# Nanobody design against a putative restriction endonuclease domain-containing protein

The target is a putative restriction endonuclease domain-containing protein from Planctomycetia.

Target sequence: MSTAPRYVPHYTIDDYRRWEGDWELIDGVPVSMSPSPLGPHERIVAELSRQMLNQLIENECDCRVYTNLDWIVSDDTVVRPDLMVVCGIQPDRHLERPPAVVVEVLSAATRQRDLTAKRAIYLERDVTRYLIVDPDDQTVRVVMKHGEQSFGAGESMVFDVDAGCRVEIQCGRLFA

Starting nanobody, numbered sequentially along the chain: EVQLVESGGGLVQAGGSLRLSCVASGITISGGLIAWYRQPPGNERDWVATILSGTIKYADSVKGRFTVSRDNAKNTLYLQMNSLEPEDTATYYCWDLRYDIWGQGTLVTVSS

The predicted pose of the binder on its target:
Amino acid sequence: MSTAPRYVPHYTIDDYRRWEGDWELIDGVPVSMSPSPLGPHERIVAELSRQMLNQLIENECDCRVYTNLDWIVSDDTVVRPDLMVVCGIQPDRHLERPPAVVVEVLSAATRQRDLTAKRAIYLERDVTRYLIVDPDDQTVRVVMKHGEQSFGAGESMVFDVDAGCRVEIQCGRLFA
Amino acid sequence: EVQLVESGGGLVQAGGSLRLSCVASGITISGGLIAWYRQPPGNERDWVATILSGTIKYADSVKGRFTVSRDNAKNTLYLQMNSLEPEDTATYYCWDLRYDIWGQGTLVTVSS
Repeated sequence: MSTAPRYVPHYTIDDYRRWEGDWELIDGVPVSMSPSPLGPHERIVAELSRQMLNQLIENECDCRVYTNLDWIVSDDTVVRPDLMVVCGIQPDRHLERPPAVVVEVLSAATRQRDLTAKRAIYLERDVTRYLIVDPDDQTVRVVMKHGEQSFGAGESMVFDVDAGCRVEIQCGRLFA
Repeated sequence: EVQLVESGGGLVQAGGSLRLSCVASGITISGGLIAWYRQPPGNERDWVATILSGTIKYADSVKGRFTVSRDNAKNTLYLQMNSLEPEDTATYYCWDLRYDIWGQGTLVTVSS
């Protein structure tokens, strides 16, 4: 019916704190989060959390894994990644500084945002490793400031979460 | 399944008041960002007001004259329009961000 631009006013963290429901705030624009995660998505997040947490504990790393925790990036940007790894000082409430690792598991509803706006936010704000898990082609992309690598289900990937804190992720188990 | 239906438009004299309604079905009004827009004759749609979880924002041209409210039991959003001016003449639409859907609109004509 209409071809007019869809204007939405600029919102801030003060507004966000008053909202009910599951939302992100991207450069002042509210983004609704789906309340109904699908089984495959949740299995991937759970398995990745298990692999990372077990190795972080085994290697005595000063890092923890969070799922569905808000990261307050700025006065007008709040994200809630599928998974974050935070090293050093741990948040008692919401994260207010960059995590070492961010993971997003792609879905039809989030694909464009995860590959564009969120990728830009994460790289611009000093996230060391941004992992993009694609259930459709069963790949994991590791995005860094200086490049990216893609891993298939038959591969494992090794990287440092923090200085001296290495993890190895069995990519195929994420899609089992 | 998701539907927005506006009503309450009509002819009113300058300085008068009208209350518009936007009835939602298939979604709950309180669960999302809902906005009022208006399209003056021969012009593009202009943003009027937005409500998200009790946070309400207004366009400068309507601040102080228009008020958004809602009735959760009736799943209805209201736009109370006071001190109407001829420049407020437009078809008024409600819009939901989550589903990117519009109602069919309701015509408001303000005569001088």

All structures, and all judgments of whether a change helps, harms or preserves binding, are computed rather than measured.

Mutant 1. L33K/T50E puts charges in place of the binder's L33 (CDR1), which rests against target Y11 and P30, and T50 (CDR2), which meets target P9. With these changes, binding would probably be severely compromised. No reliable pose emerges, but this patch of target rings plausibly offers little to repay the cost of burying a charge. The starting design remains the reference.

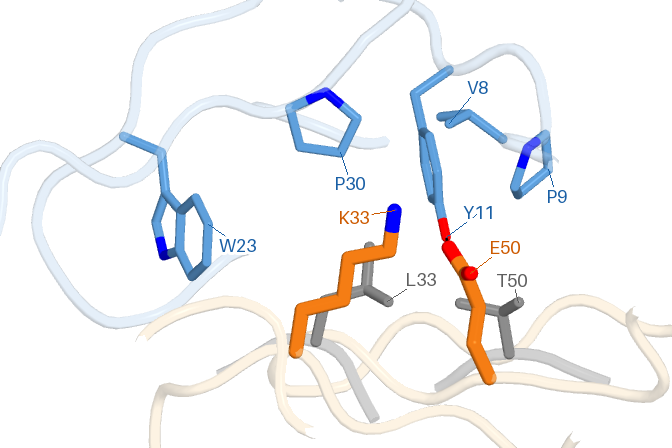
L33K/T50E, with old side chains in gray, new ones in orange, and target residues including P9, Y11 and P30 in blue. Dashes in these pictures mark polar contacts in a single prediction; only those that persist from model to model count as bonds in the text.

Mutant 2. L52I/S53R alters CDR2, where L52 lies against target W19, W23 and P30, while S53 touches target W19 and hydrogen-bonds to the E20 backbone. Predicted affinity is far lower than the reference's. The binder cannot be placed with confidence. Arginine may fit the serine's site poorly, though either change could be responsible.

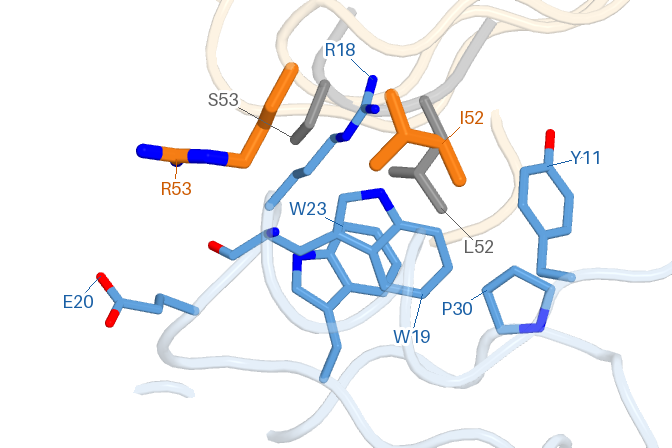
L52I/S53R beside target W19, E20, W23 and P30.

Mutant 3. L33R/S53G replaces the leucine on target Y11 and P30 and the serine beside target W19 and E20. The pair is expected to leave the nanobody a much weaker binder. Its pose is uncertain. As in mutant 1, a charge at binder position 33 may disrupt nonpolar packing, and glycine could also loosen CDR2.

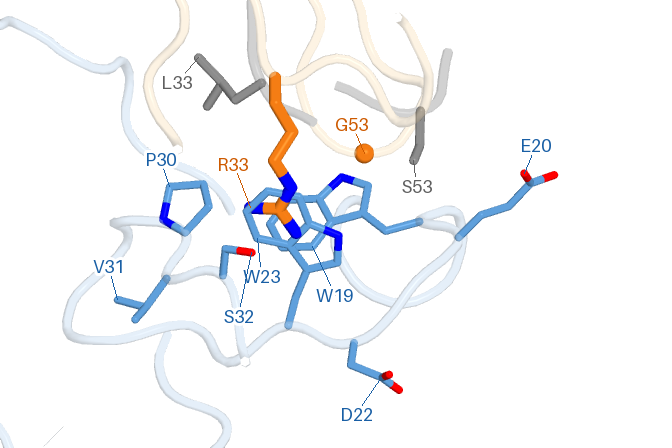
L33R/S53G laid onto the reference pose, near target W19, E20, W23 and P30.

Mutant 4. In K57Y/Y99R, the outgoing CDR2 lysine touches target P9 and Y11 and forms a salt bridge with D15, while the CDR3 tyrosine has no persistent contact. The complex is predicted to form far less readily. There is no dependable pose to inspect, but losing the lysine's combination of slender chain and positive tip is one possible cause.

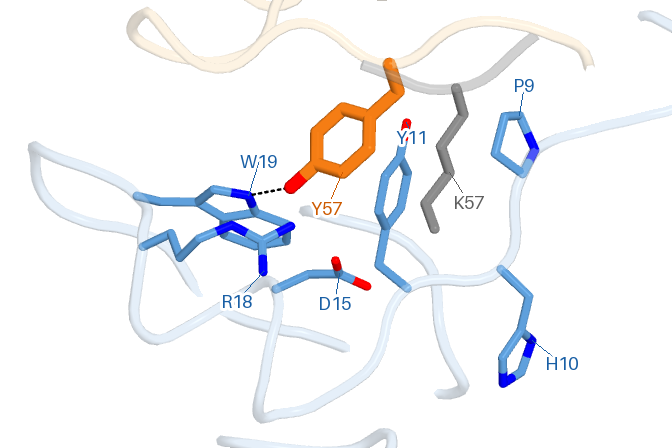
K57Y with target P9, Y11, D15 and W19.

Mutant 5. S53Y/R98K changes the serine that meets target W19 and E20, and a CDR3 arginine that only grazes target S32. The complex is likely looser than with the reference. The new contacts are unclear, although a rigid tyrosine ring may be awkward so close to the target's backbone.

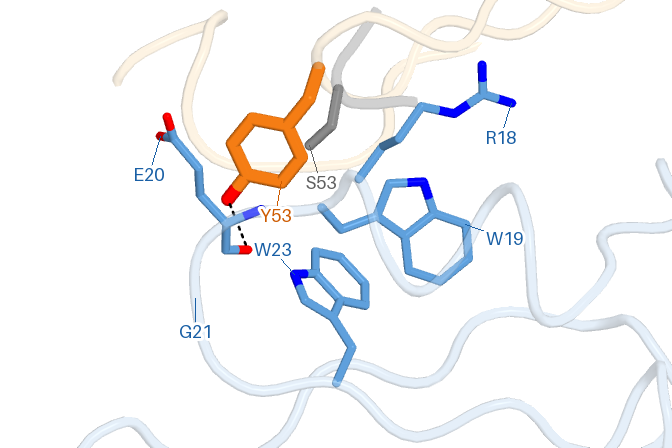
S53Y next to target W19, E20 and W23.

Mutant 6. G32W/K57W puts tryptophans in place of a CDR1 glycine that brushes target W23 and the lysine on target P9, Y11 and D15. Binding would probably suffer greatly. No convincing arrangement is found. Either large ring could crowd the interface, and neither replaces the lysine's charge.

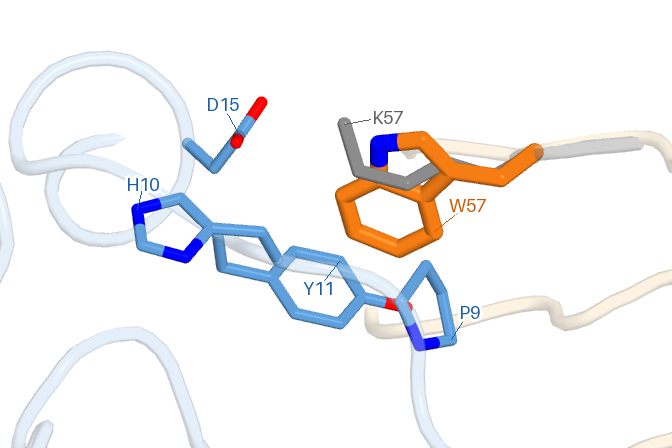
K57W overlaid on the reference pose, with target P9, Y11 and D15.

Mutant 7. L52I/L97Q changes two binder leucines: L52, on target W19, W23 and P30, and L97 in CDR3, also on target P30. Computed affinity is higher than the reference's. I52 keeps the leucine's partners and adds target Y11, and Q97 hydrogen-bonds to the target's P30 backbone, while binder T55 loses touch with target Y11 and D15. Isoleucine's branching may suit the aromatic cluster, and glutamine offers a polar bond that leucine cannot make, so either could explain the gain. This mutant becomes the reference.

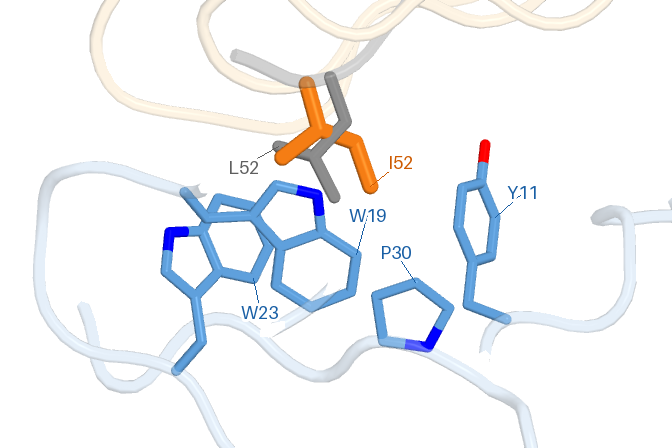
L52I among target Y11, W19, W23 and P30.

Mutant 8. K57Y/Q97Y substitutes tyrosines for the lysine on target P9, Y11 and D15 and the glutamine bonded to the target's P30 backbone. This leaves a much weaker predicted binder. Y57 lies against target Y11 and D15 and hydrogen-bonds to W19, and Y97 rests on target P30, but the salt bridge and backbone bond are gone. Binder T50 gains a hydrogen bond to target Y11, yet T50, S53 and W95 lose their packing on target P9, W19 and V8, respectively. The rings seem to fit at the expense of the wider interface.

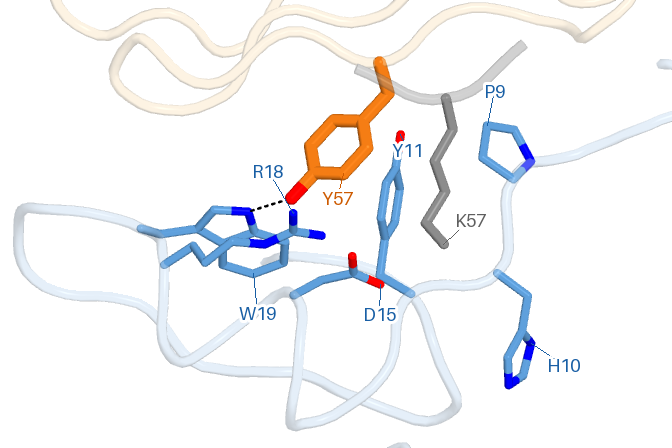
K57Y alongside target Y11, D15 and W19.

Mutant 9. Q97R/D100T alters CDR3, where Q97 bonds to the target's P30 backbone and D100 forms a salt bridge with target R6. The complex is expected to form much less readily. R97 keeps the backbone bond, but T100 only skims target T3. Target R6 pairs with binder E44 instead, and binder W95 loses target V8. Making CDR3 more positive near the target's arginine may unsettle this end of the interface.

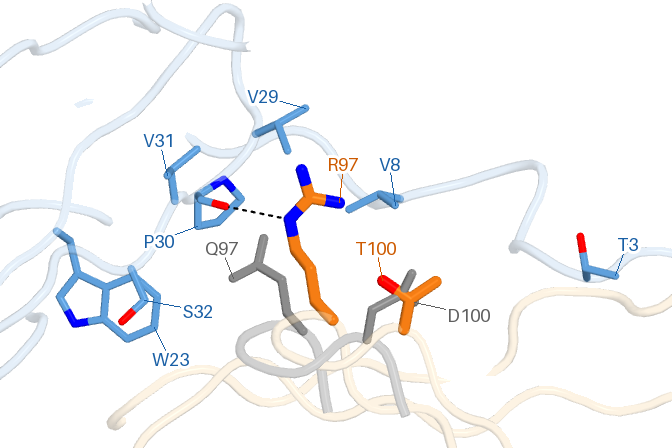
Q97R/D100T with target T3, V8, W23 and P30.

Mutant 10. K57I/Q97L exchanges the lysine on target P9, Y11 and D15 and the glutamine bonded to target P30 for nonpolar residues. The complex is likely far looser than with the reference. No pose is trustworthy, but neither new side chain can form a salt bridge or hydrogen bond, which may account for the decline.

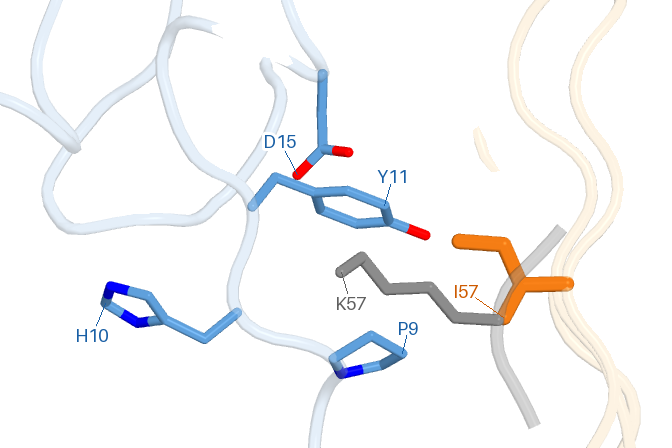
K57I near target P9, H10, Y11 and D15.

Mutant 11. G32S/G54K gives side chains to two binder glycines: G32, which just reaches target W23, and G54 in CDR2, which has no lasting contact. Binding would probably improve. K54 lies against target E20 and forms a salt bridge with it, and binder T55 gains a hydrogen bond to target W19. The new serine still only brushes target W23, so the charge pair is the more obvious explanation, though it is not tested alone. Both changes enter the reference.

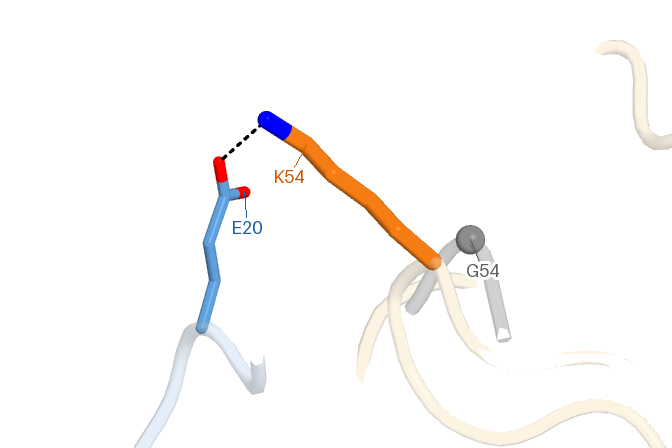
G54K and target E20.

Mutant 12. K54G/Q97L reverts the lysine paired with target E20 and the glutamine bonded to the target's P30 backbone. Modelled affinity is lower than the reference's. G54 makes no stable contact, and L97 only grazes target W23 and P30. This suggests that at least one of the two polar side chains is useful here, and the reference keeps both.

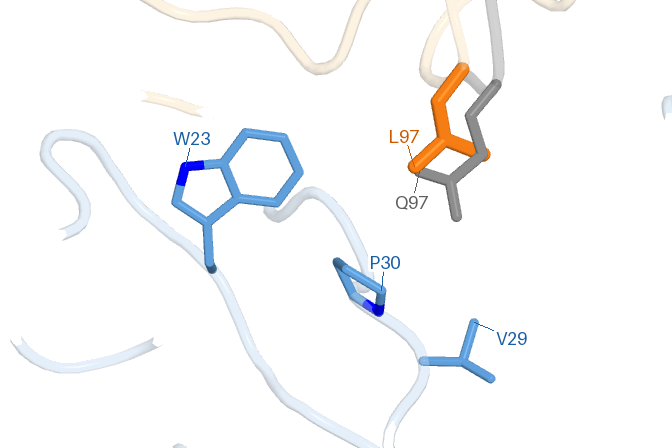
Q97L beside target W23, V29 and P30.

Mutant 13. S53Q/W95Y changes the serine at target W19 and E20, and a CDR3 tryptophan lying on target R6 and V8. The result is predicted to be about as good a binder. Q53 preserves the serine's contacts and adds packing against target E20, while Y95 touches only target R6. The salt bridges from binder K54 and K57 to target E20 and D15 disappear. Gains may offset losses, or those bridges may matter less than they appear to. The reference is unchanged.

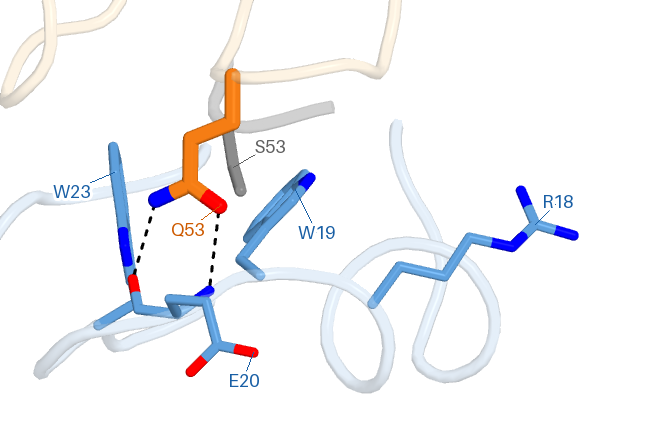
S53Q with target R18, W19, E20 and W23.

Mutant 14. T50R/S53K brings long, positive side chains to the threonine's site on target P9 and the serine's site at target W19 and E20. The complex is computed to form far less readily. The binder's placement is unresolved. As in mutant 1, a larger, charged residue may be hard to accommodate against the target's proline, though K53 could contribute too.

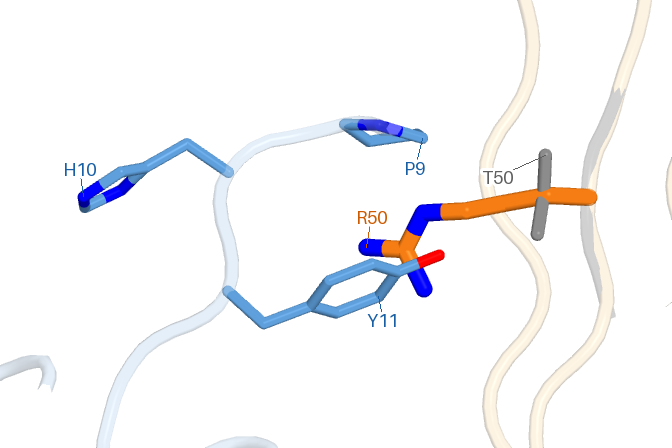
T50R superimposed on the reference pose, by target P9, H10 and Y11.

Mutant 15. I52L/K57Y replaces the isoleucine among target Y11, W19, W23 and P30 and the lysine on target P9, Y11 and D15. The complex is likely much looser than with the reference. Without a credible pose, contacts cannot explain this. However, every mutant lacking binder K57 fares badly, whereas mutant 13 tolerates losing its salt bridge, so the lysine's shape may count as well as its charge.

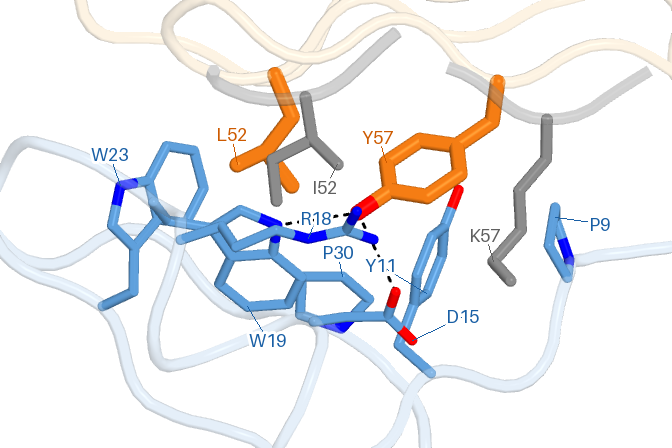
I52L/K57Y amid target Y11, D15, W19, W23 and P30.

Mutant 16. R98V/Y99N alters CDR3, where R98 now hydrogen-bonds to target S32 and Y99 has no regular partner. Binding would probably be improved. V98 settles against target W23 and S32, while N99 makes no consistent contact. Binder E44 gains packing and a salt bridge with target R6, and D100 meets target T3. Meanwhile, binder K57 leaves target P9 and Q97 loses its backbone bond. A compact nonpolar group beside the target's tryptophan is a plausible benefit, but it cannot be separated from Y99N or the wider shifts. Both changes are kept.

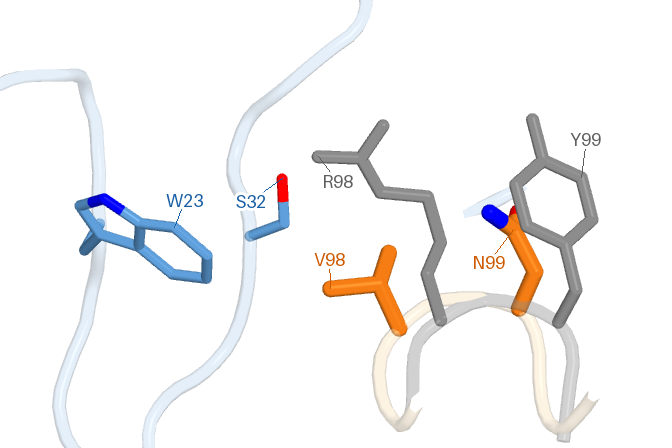
R98V/Y99N near target W23 and S32.

The best design overall is mutant 16, which carries G32S/L52I/G54K/L97Q/R98V/Y99N and is predicted to bind far better than the start.

Final sequence: EVQLVESGGGLVQAGGSLRLSCVASGITISGSLIAWYRQPPGNERDWVATIISKTIKYADSVKGRFTVSRDNAKNTLYLQMNSLEPEDTATYYCWDQVNDIWGQGTLVTVSS

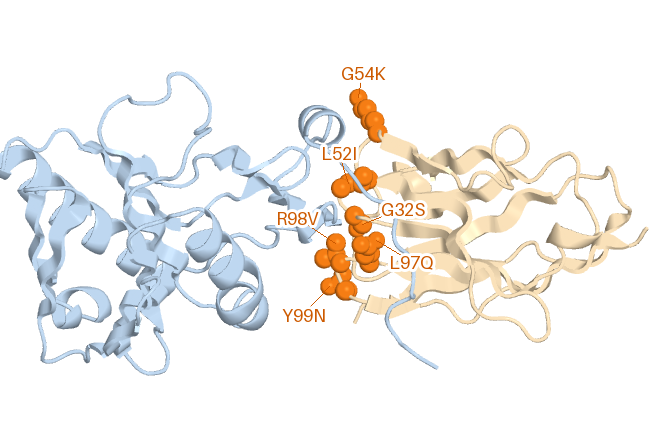
The final complex, with the target in pale blue, the binder in pale orange and side chains that differ from the start as orange spheres.

The predictions favor a binder that covers target Y11, W19, W23 and P30 with modest aliphatic side chains: L33, I52 and V98. Around these, they favor lysines at binder positions 54 and 57, facing target E20 and D15, and a neutral hydrogen-bonding residue, serine or glutamine, at 53. Glutamine is also retained at binder position 97, although its backbone bond does not persist. The target's N-terminal loop is held by the binder's aromatic Y37, W47, W95 and W102, together with the small T50 and acidic E44 and D100. Tyrosine appears tolerable at binder position 95.

Because the changes come in pairs, lessons about single positions remain inferences. With that caution, the predictions argue against charges at binder positions 33 and 50, positive residues, glycine or tyrosine at 53, aromatic or branched nonpolar replacements for K57, and combining arginine at 97 with the loss of D100.